Q: The target is chorismate mutase from Clostridia: MEMQVRGIRGAITIDEDNKSQVLDATQELLTAMQAANGFLPEDIASVLFTVTPDVRSAFPAEAARLMGWEQVPLLCFQEIEVPGALPRCIRVLIHINTDKPQESIKHIYLGQARSLRPDLSD

The starting minibinder is: SMERVKIPVDGTRKAAKKAAIKGAKKFLKENGLKEKDYEIKIVVLPGKRLTPVLFDKKNNVPLMVKAEYSYKGDDDDQ

A: All structures and effects on binding here are computed predictions, plausible but unmeasured.

Q: Imagine the binder with R to M at position 4, L to D at 45 and K to S at 66. How does its affinity compare?

A: It is predicted to be lower, so the starting design stays. Binder R4 and K66 originally form salt bridges with target D24 and E28, while binder L45 grazes target M67. The variant has no reliable pose, plausibly because neutral side chains cannot replace those charge pairs.

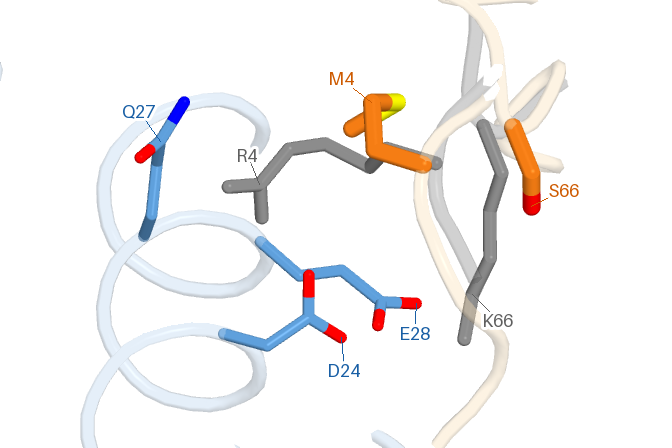
R to M at 4 and K to S at 66 are overlaid on the earlier pose, old side chains gray and new orange, with target D24, Q27 and E28 in blue. Each close-up shows one of several predicted models, with close polar atoms joined by dashes; the text counts only contacts that most of the models share.

Q: Does R to H at position 4, with V to S at 43, make it stick better?

A: No, predicted binding is worse, and the pose is uncertain. Histidine is usually neutral and probably pairs poorly with target D24, while serine lacks the nonpolar surface that binder V43 rests against target T31 and A35.

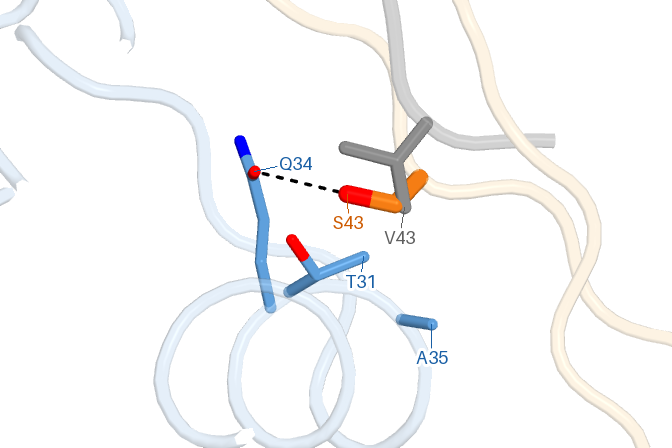
V to S at 43 is shown with target T31, Q34 and A35.

Q: Which way does binding move with L to H at position 45 and V to A at 53?

A: It is expected to stay about level, so neither mutation is kept. Binder H45 trades a glancing contact with target M67 for packing against T31, while the binder's shorter A53 hardly reaches target A35. Gain and loss may cancel.

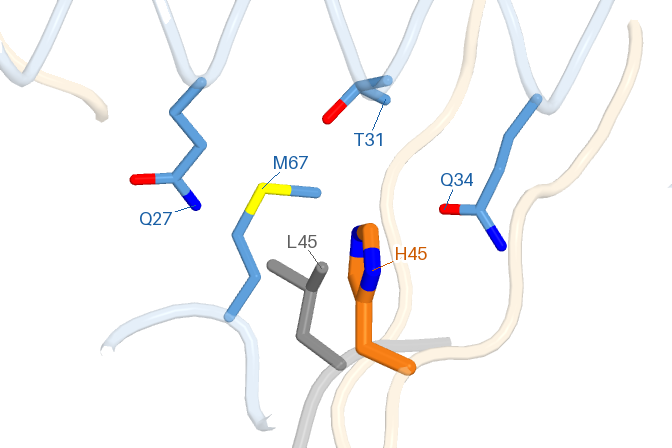
L to H at 45 is shown with target Q27, T31, Q34 and M67.

Q: How does affinity compare with A to E at positions 15 and 19, plus K to G at 48?

A: Predicted affinity is higher, making this the best design so far. Neither the two helix positions nor loop position 48 steadily touches the target, before or after. Binder S1 gains packing against target Q21 and binder R4 loses its salt bridge, which does not clearly explain the improvement.

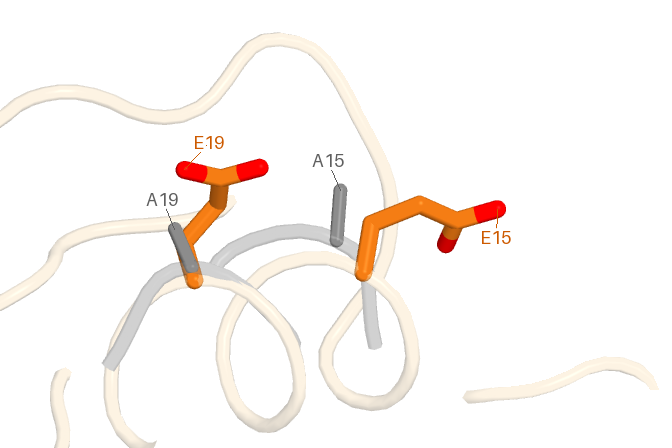
A to E at 15 and 19 is shown, with no target residue close enough to draw.

Q: Building on that, do P to M at position 46, R to Y at 49 and K to H at 58 help?

A: No, modelled binding is worse. In the binder's loop, M46 gains a backbone hydrogen bond with target M67, but binder Y49 loses arginine's hydrogen bonds to the backbone of target L66 and M67. That loss may outweigh the gain. Position 58 makes no steady contact either way.

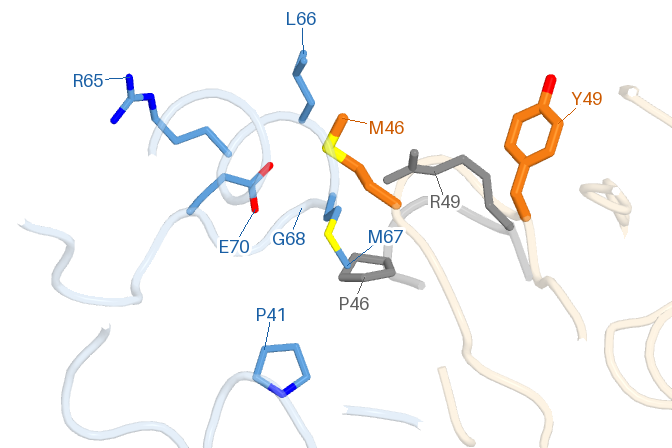
P to M at 46 and R to Y at 49 appear with target residues including P41, L66, M67 and G68.

Q: What is the direction for S to N at position 1, R to L at 49 and K to G at 66?

A: Sharply downward in the prediction, with no dependable pose. Binder S1 and R49 otherwise hydrogen-bond to target D24 and the L66 and M67 backbone respectively, and binder K66 pairs with target E28. The replacements probably undo these polar links.

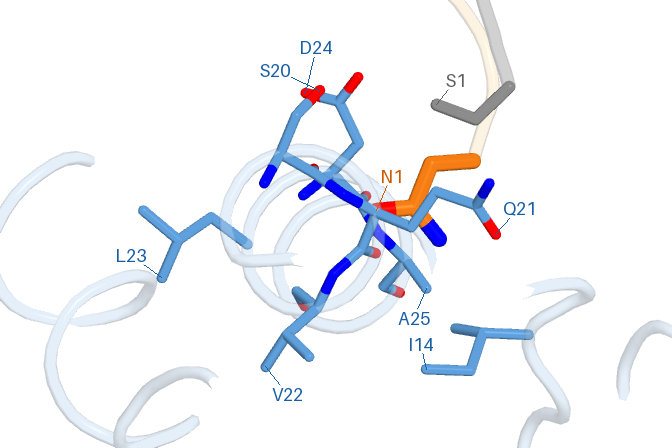
S to N at 1 is overlaid on the earlier pose, near target residues including Q21 and D24.

Q: Suppose the mutations are V to I at position 43 and P to A at 46. What happens to affinity?

A: It is predicted to fall. Binder I43 meets target T31, Q34 and A35 just as valine does. Binder A46 exchanges packing against target P41 and G68 for backbone hydrogen bonds with L66 and M67. This variant and the one with methionine at 46 both fare worse, so proline's stiffness may help the loop, though neither isolates it.

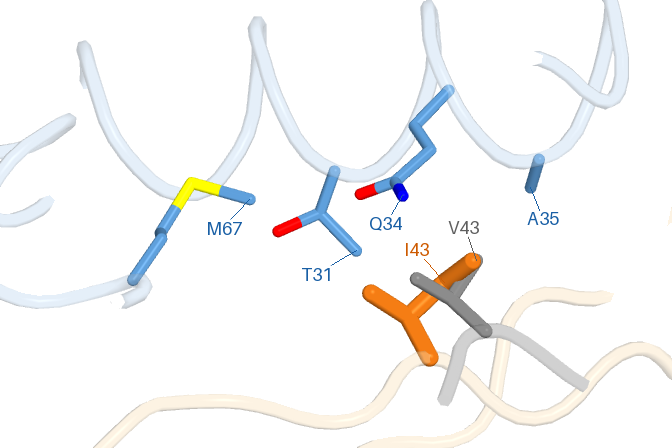
V to I at 43 is shown with target T31, Q34, A35 and M67.

Q: Do M to K at position 64 and K to N at 66 improve binding?

A: No, computed binding is far worse, and the binder cannot be placed reliably. Its M64 normally lies against target E28 and T31, while its K66 pairs with E28. Charging the first position and neutralizing the second may spoil both interactions.

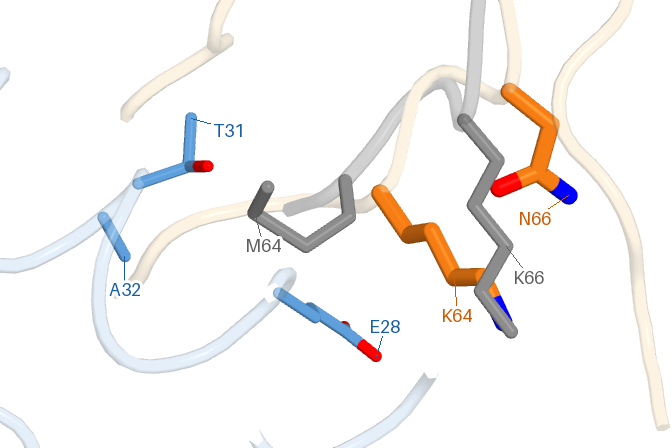
M to K at 64 and K to N at 66 appear with target E28, T31 and A32.

Q: Which way for S to G at position 1, K to E at 41 and V to A at 53?

A: Predicted binding drops steeply, leaving no trustworthy pose. Beforehand, binder S1 touches target Q21 and D24, and binder strand residues K41 and V53 cover target A35. Since binder A53 is tolerated alongside H45, the other mutations or the combination may be responsible.

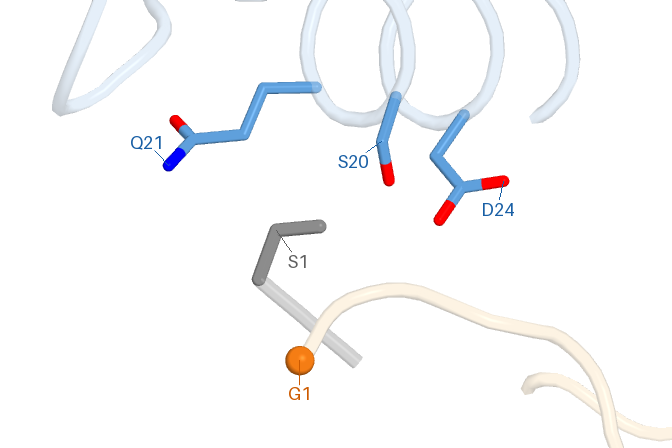
S to G at 1 is overlaid on the earlier pose, with target S20, Q21 and D24.

Q: Imagine K to A at position 41 and P to A at 62. How does affinity compare?

A: It is expected to be much lower, with the pose unresolved. Binder P62 normally nestles against target A32, I108 and L110, and binder K41 against target A35. Alanines probably leave these nonpolar surfaces poorly covered.

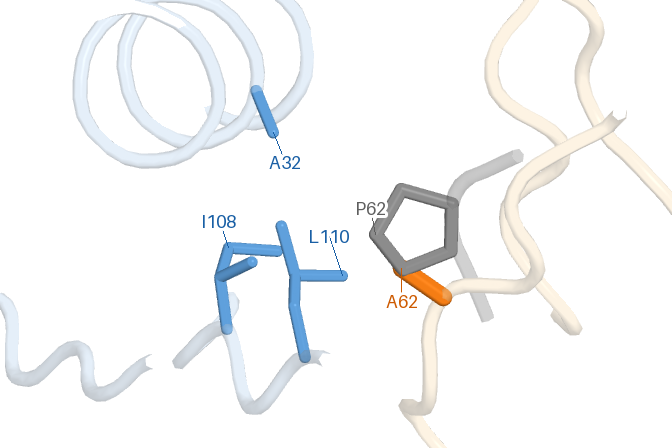
P to A at 62 is shown with target A32, I108 and L110.

Q: Does the binder stick better with K to N at position 58 and K to R at 66?

A: Yes, predicted binding improves, and both mutations carry forward. Binder R66 keeps the salt bridge with target E28 and adds packing, perhaps through its broad, flat charged group. Binder M2 also settles against target I12 and A25. Position 58 has no steady contact, so R66 is the likelier contributor, though it is not isolated.

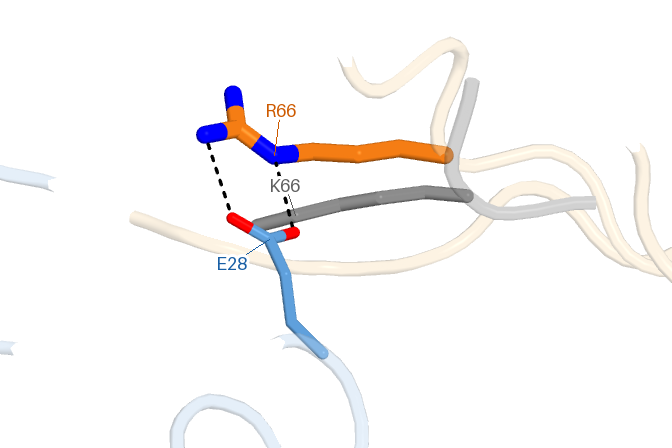
K to R at 66 is shown with target E28.

Q: Where does binding go with N to D at position 60 and M to R at 64?

A: Far downward, by prediction. Binder D60 sits more closely against target K106, and binder R64 gains a salt bridge with target E28. However, R64 lacks methionine's contact with target A32, and binder M2 leaves target I12 and A25. An extra charge pair apparently cannot replace that nonpolar packing.

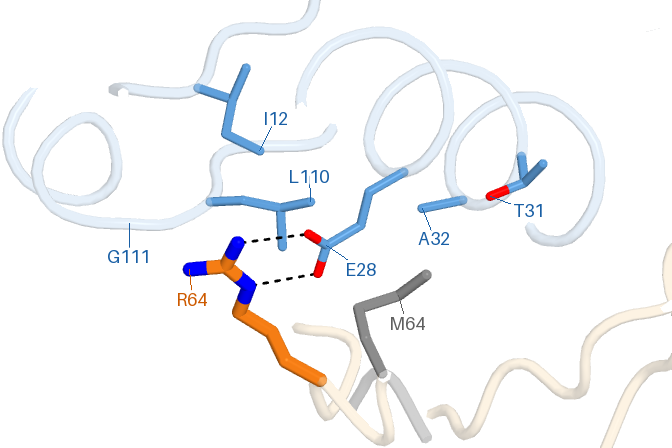
M to R at 64 appears with target residues including I12, E28 and A32.

Q: How does affinity compare with E to K at position 3, K to R at 6 and E to K at 30?

A: Modelled affinity is higher, and this becomes the best design so far. None of the new side chains steadily touches the target, so contacts do not explain it. Binder E3 previously brushes target D24, and swapping acids for lysines might ease repulsion.

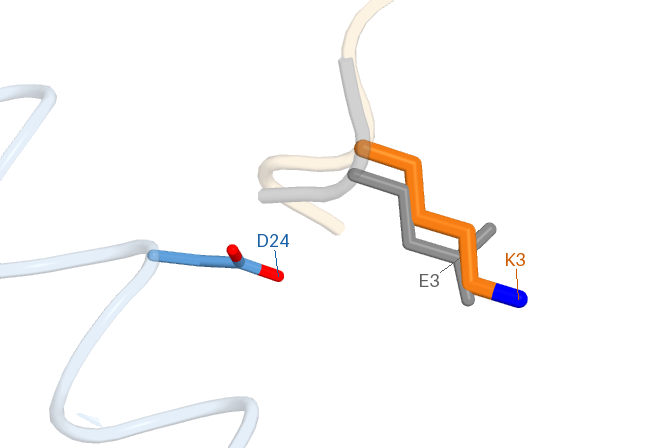
E to K at 3 is shown with target D24.

Q: Do K to D at position 34, R to K at 66 and K to P at 72 help?

A: No, predicted binding is far worse. Binder K66 still pairs with target E28, but binder M2 loses target I12, A25 and E28. Loop positions 34 and 72 make no steady contact, though they could act through charge or shape.

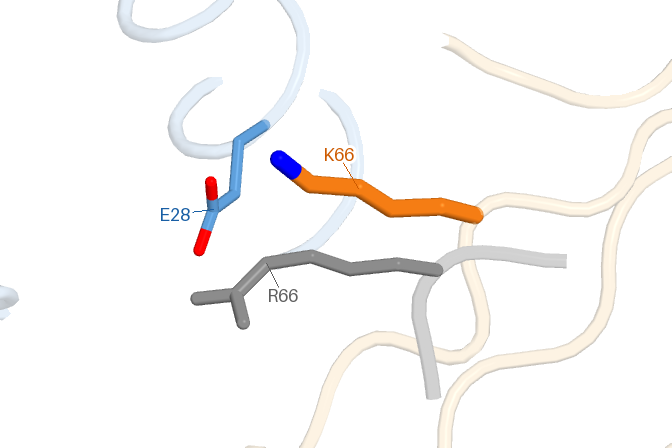
R to K at 66 is shown with target E28.

Q: What is the direction for R to K at position 6, G to I at 23 and R to K at 66?

A: Strongly downward, as modelled. Binder positions 6 and 23 stay off the interface. Again the salt bridge to target E28 survives while binder M2 loses its packing, suggesting that charge alone at 66 is not enough.

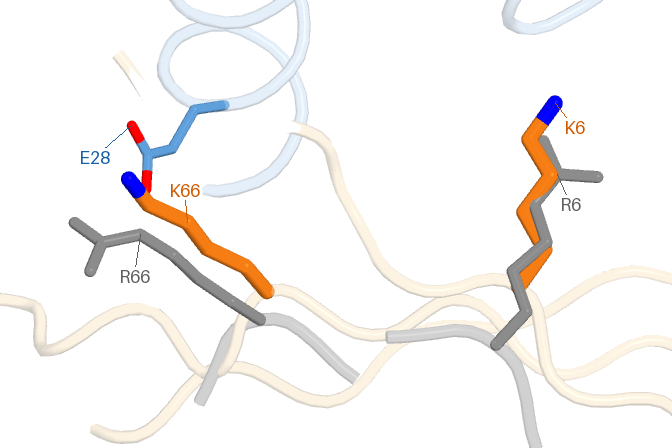
R to K at 66 and at 6 appears with target E28.

Q: Which way does binding move with P to V at position 62 and R to K at 66?

A: Predicted binding falls steeply, and the pose is uncertain. Branched valine may fit target I108 and L110 less well than the ring of binder P62, but its effect cannot be separated from that of lysine replacing arginine opposite target E28.

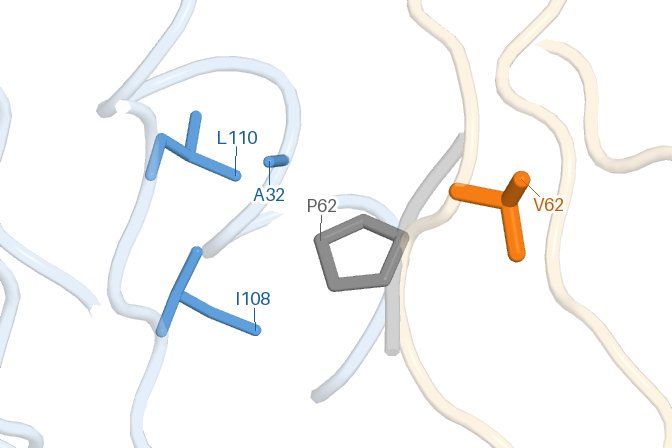
P to V at 62 is shown with target A32, I108 and L110.

Q: Suppose P to L at position 52 accompanies R to K at 66. How is affinity affected?

A: It is predicted to be much lower. Binder strand position 52 has no steady contact either way, binder K66 keeps its bridge to target E28, and binder M2 comes away once more. Arginine at 66 may help hold a pose that seats M2.

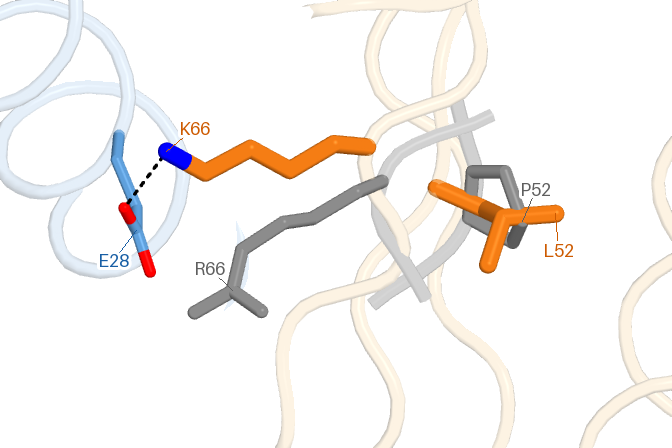
R to K at 66 and P to L at 52 appear with target E28.

Q: Is binding better with V to L at position 43, P to F at 62 and R to K at 66?

A: No, it is expected to be far worse, with no reliable pose. Larger side chains may crowd target T31 and A35, where binder V43 sits, and target I108 and L110, where binder P62 sits. The accompanying lysine at 66 leaves the cause uncertain.

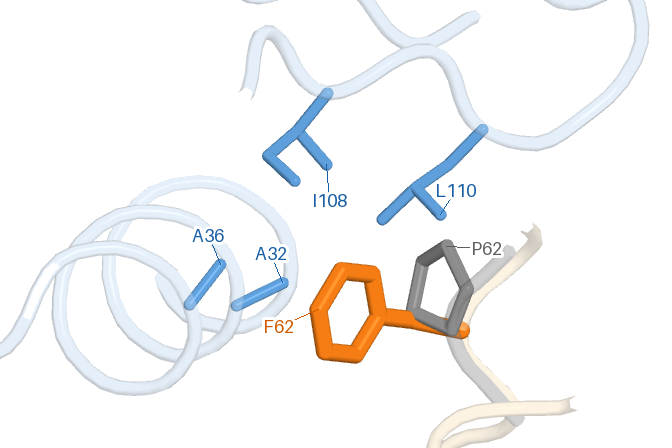
P to F at 62 is shown with target A32, A36, I108 and L110.

Q: Imagine M to I at position 64 and E to Y at 68. How does affinity compare?

A: Computed affinity is much lower. Binder I64 keeps target E28 but trades A32 for L110, and binder M2 loses its contact with E28. Position 68 only skims target Q27 either way. Isoleucine may fit less well than flexible methionine, though the tyrosine could contribute.

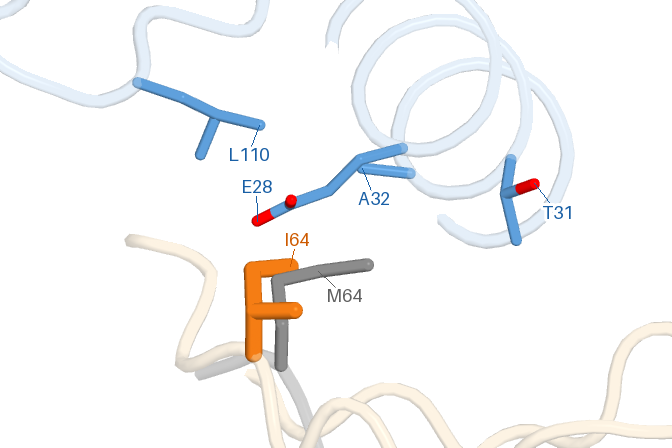
M to I at 64 is shown with target E28, T31, A32 and L110.

Q: Which design is best overall?

A: It combines A to E at 15 and 19, K to G at 48, K to N at 58, K to R at 6 and 66, and E to K at 3 and 30. It is predicted to bind far better than the start, with a confidently modelled interface.

Its sequence is: SMKRVRIPVDGTRKEAKKEAIKGAKKFLKKNGLKEKDYEIKIVVLPGGRLTPVLFDKNNNVPLMVRAEYSYKGDDDDQ

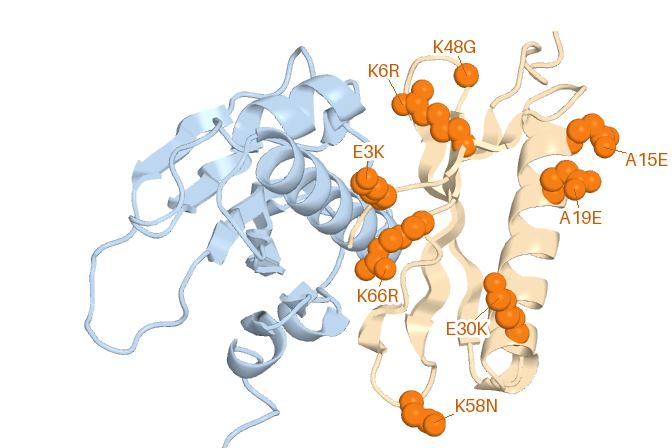
The whole final complex shows the target in pale blue and the binder in pale orange, with mutated side chains as orange spheres.

Q: What does this target want from a binder?

A: The predictions favor arginines facing its acidic helix, with binder R4 at target D24 and Q27, and binder R66 at target E28. Beside them they favor flexible nonpolar chains, with binder M2 against target I12, A25 and E28, and binder M64 against target E28 and A32.

Binder K41, V43, V53 and F55 cover the surface around target A35, where the predictions favor side chains with enough nonpolar bulk to pack. Compact prolines appear to suit position 62, against target I108 and L110, and position 46, against target M67 and G68.

Since the mutations come in groups, individual lessons remain inferences. Still, the predictions disfavor variants that remove the arginine at 4 or 66, even for lysine at 66, replace those prolines, or put a charged or branched side chain at 64.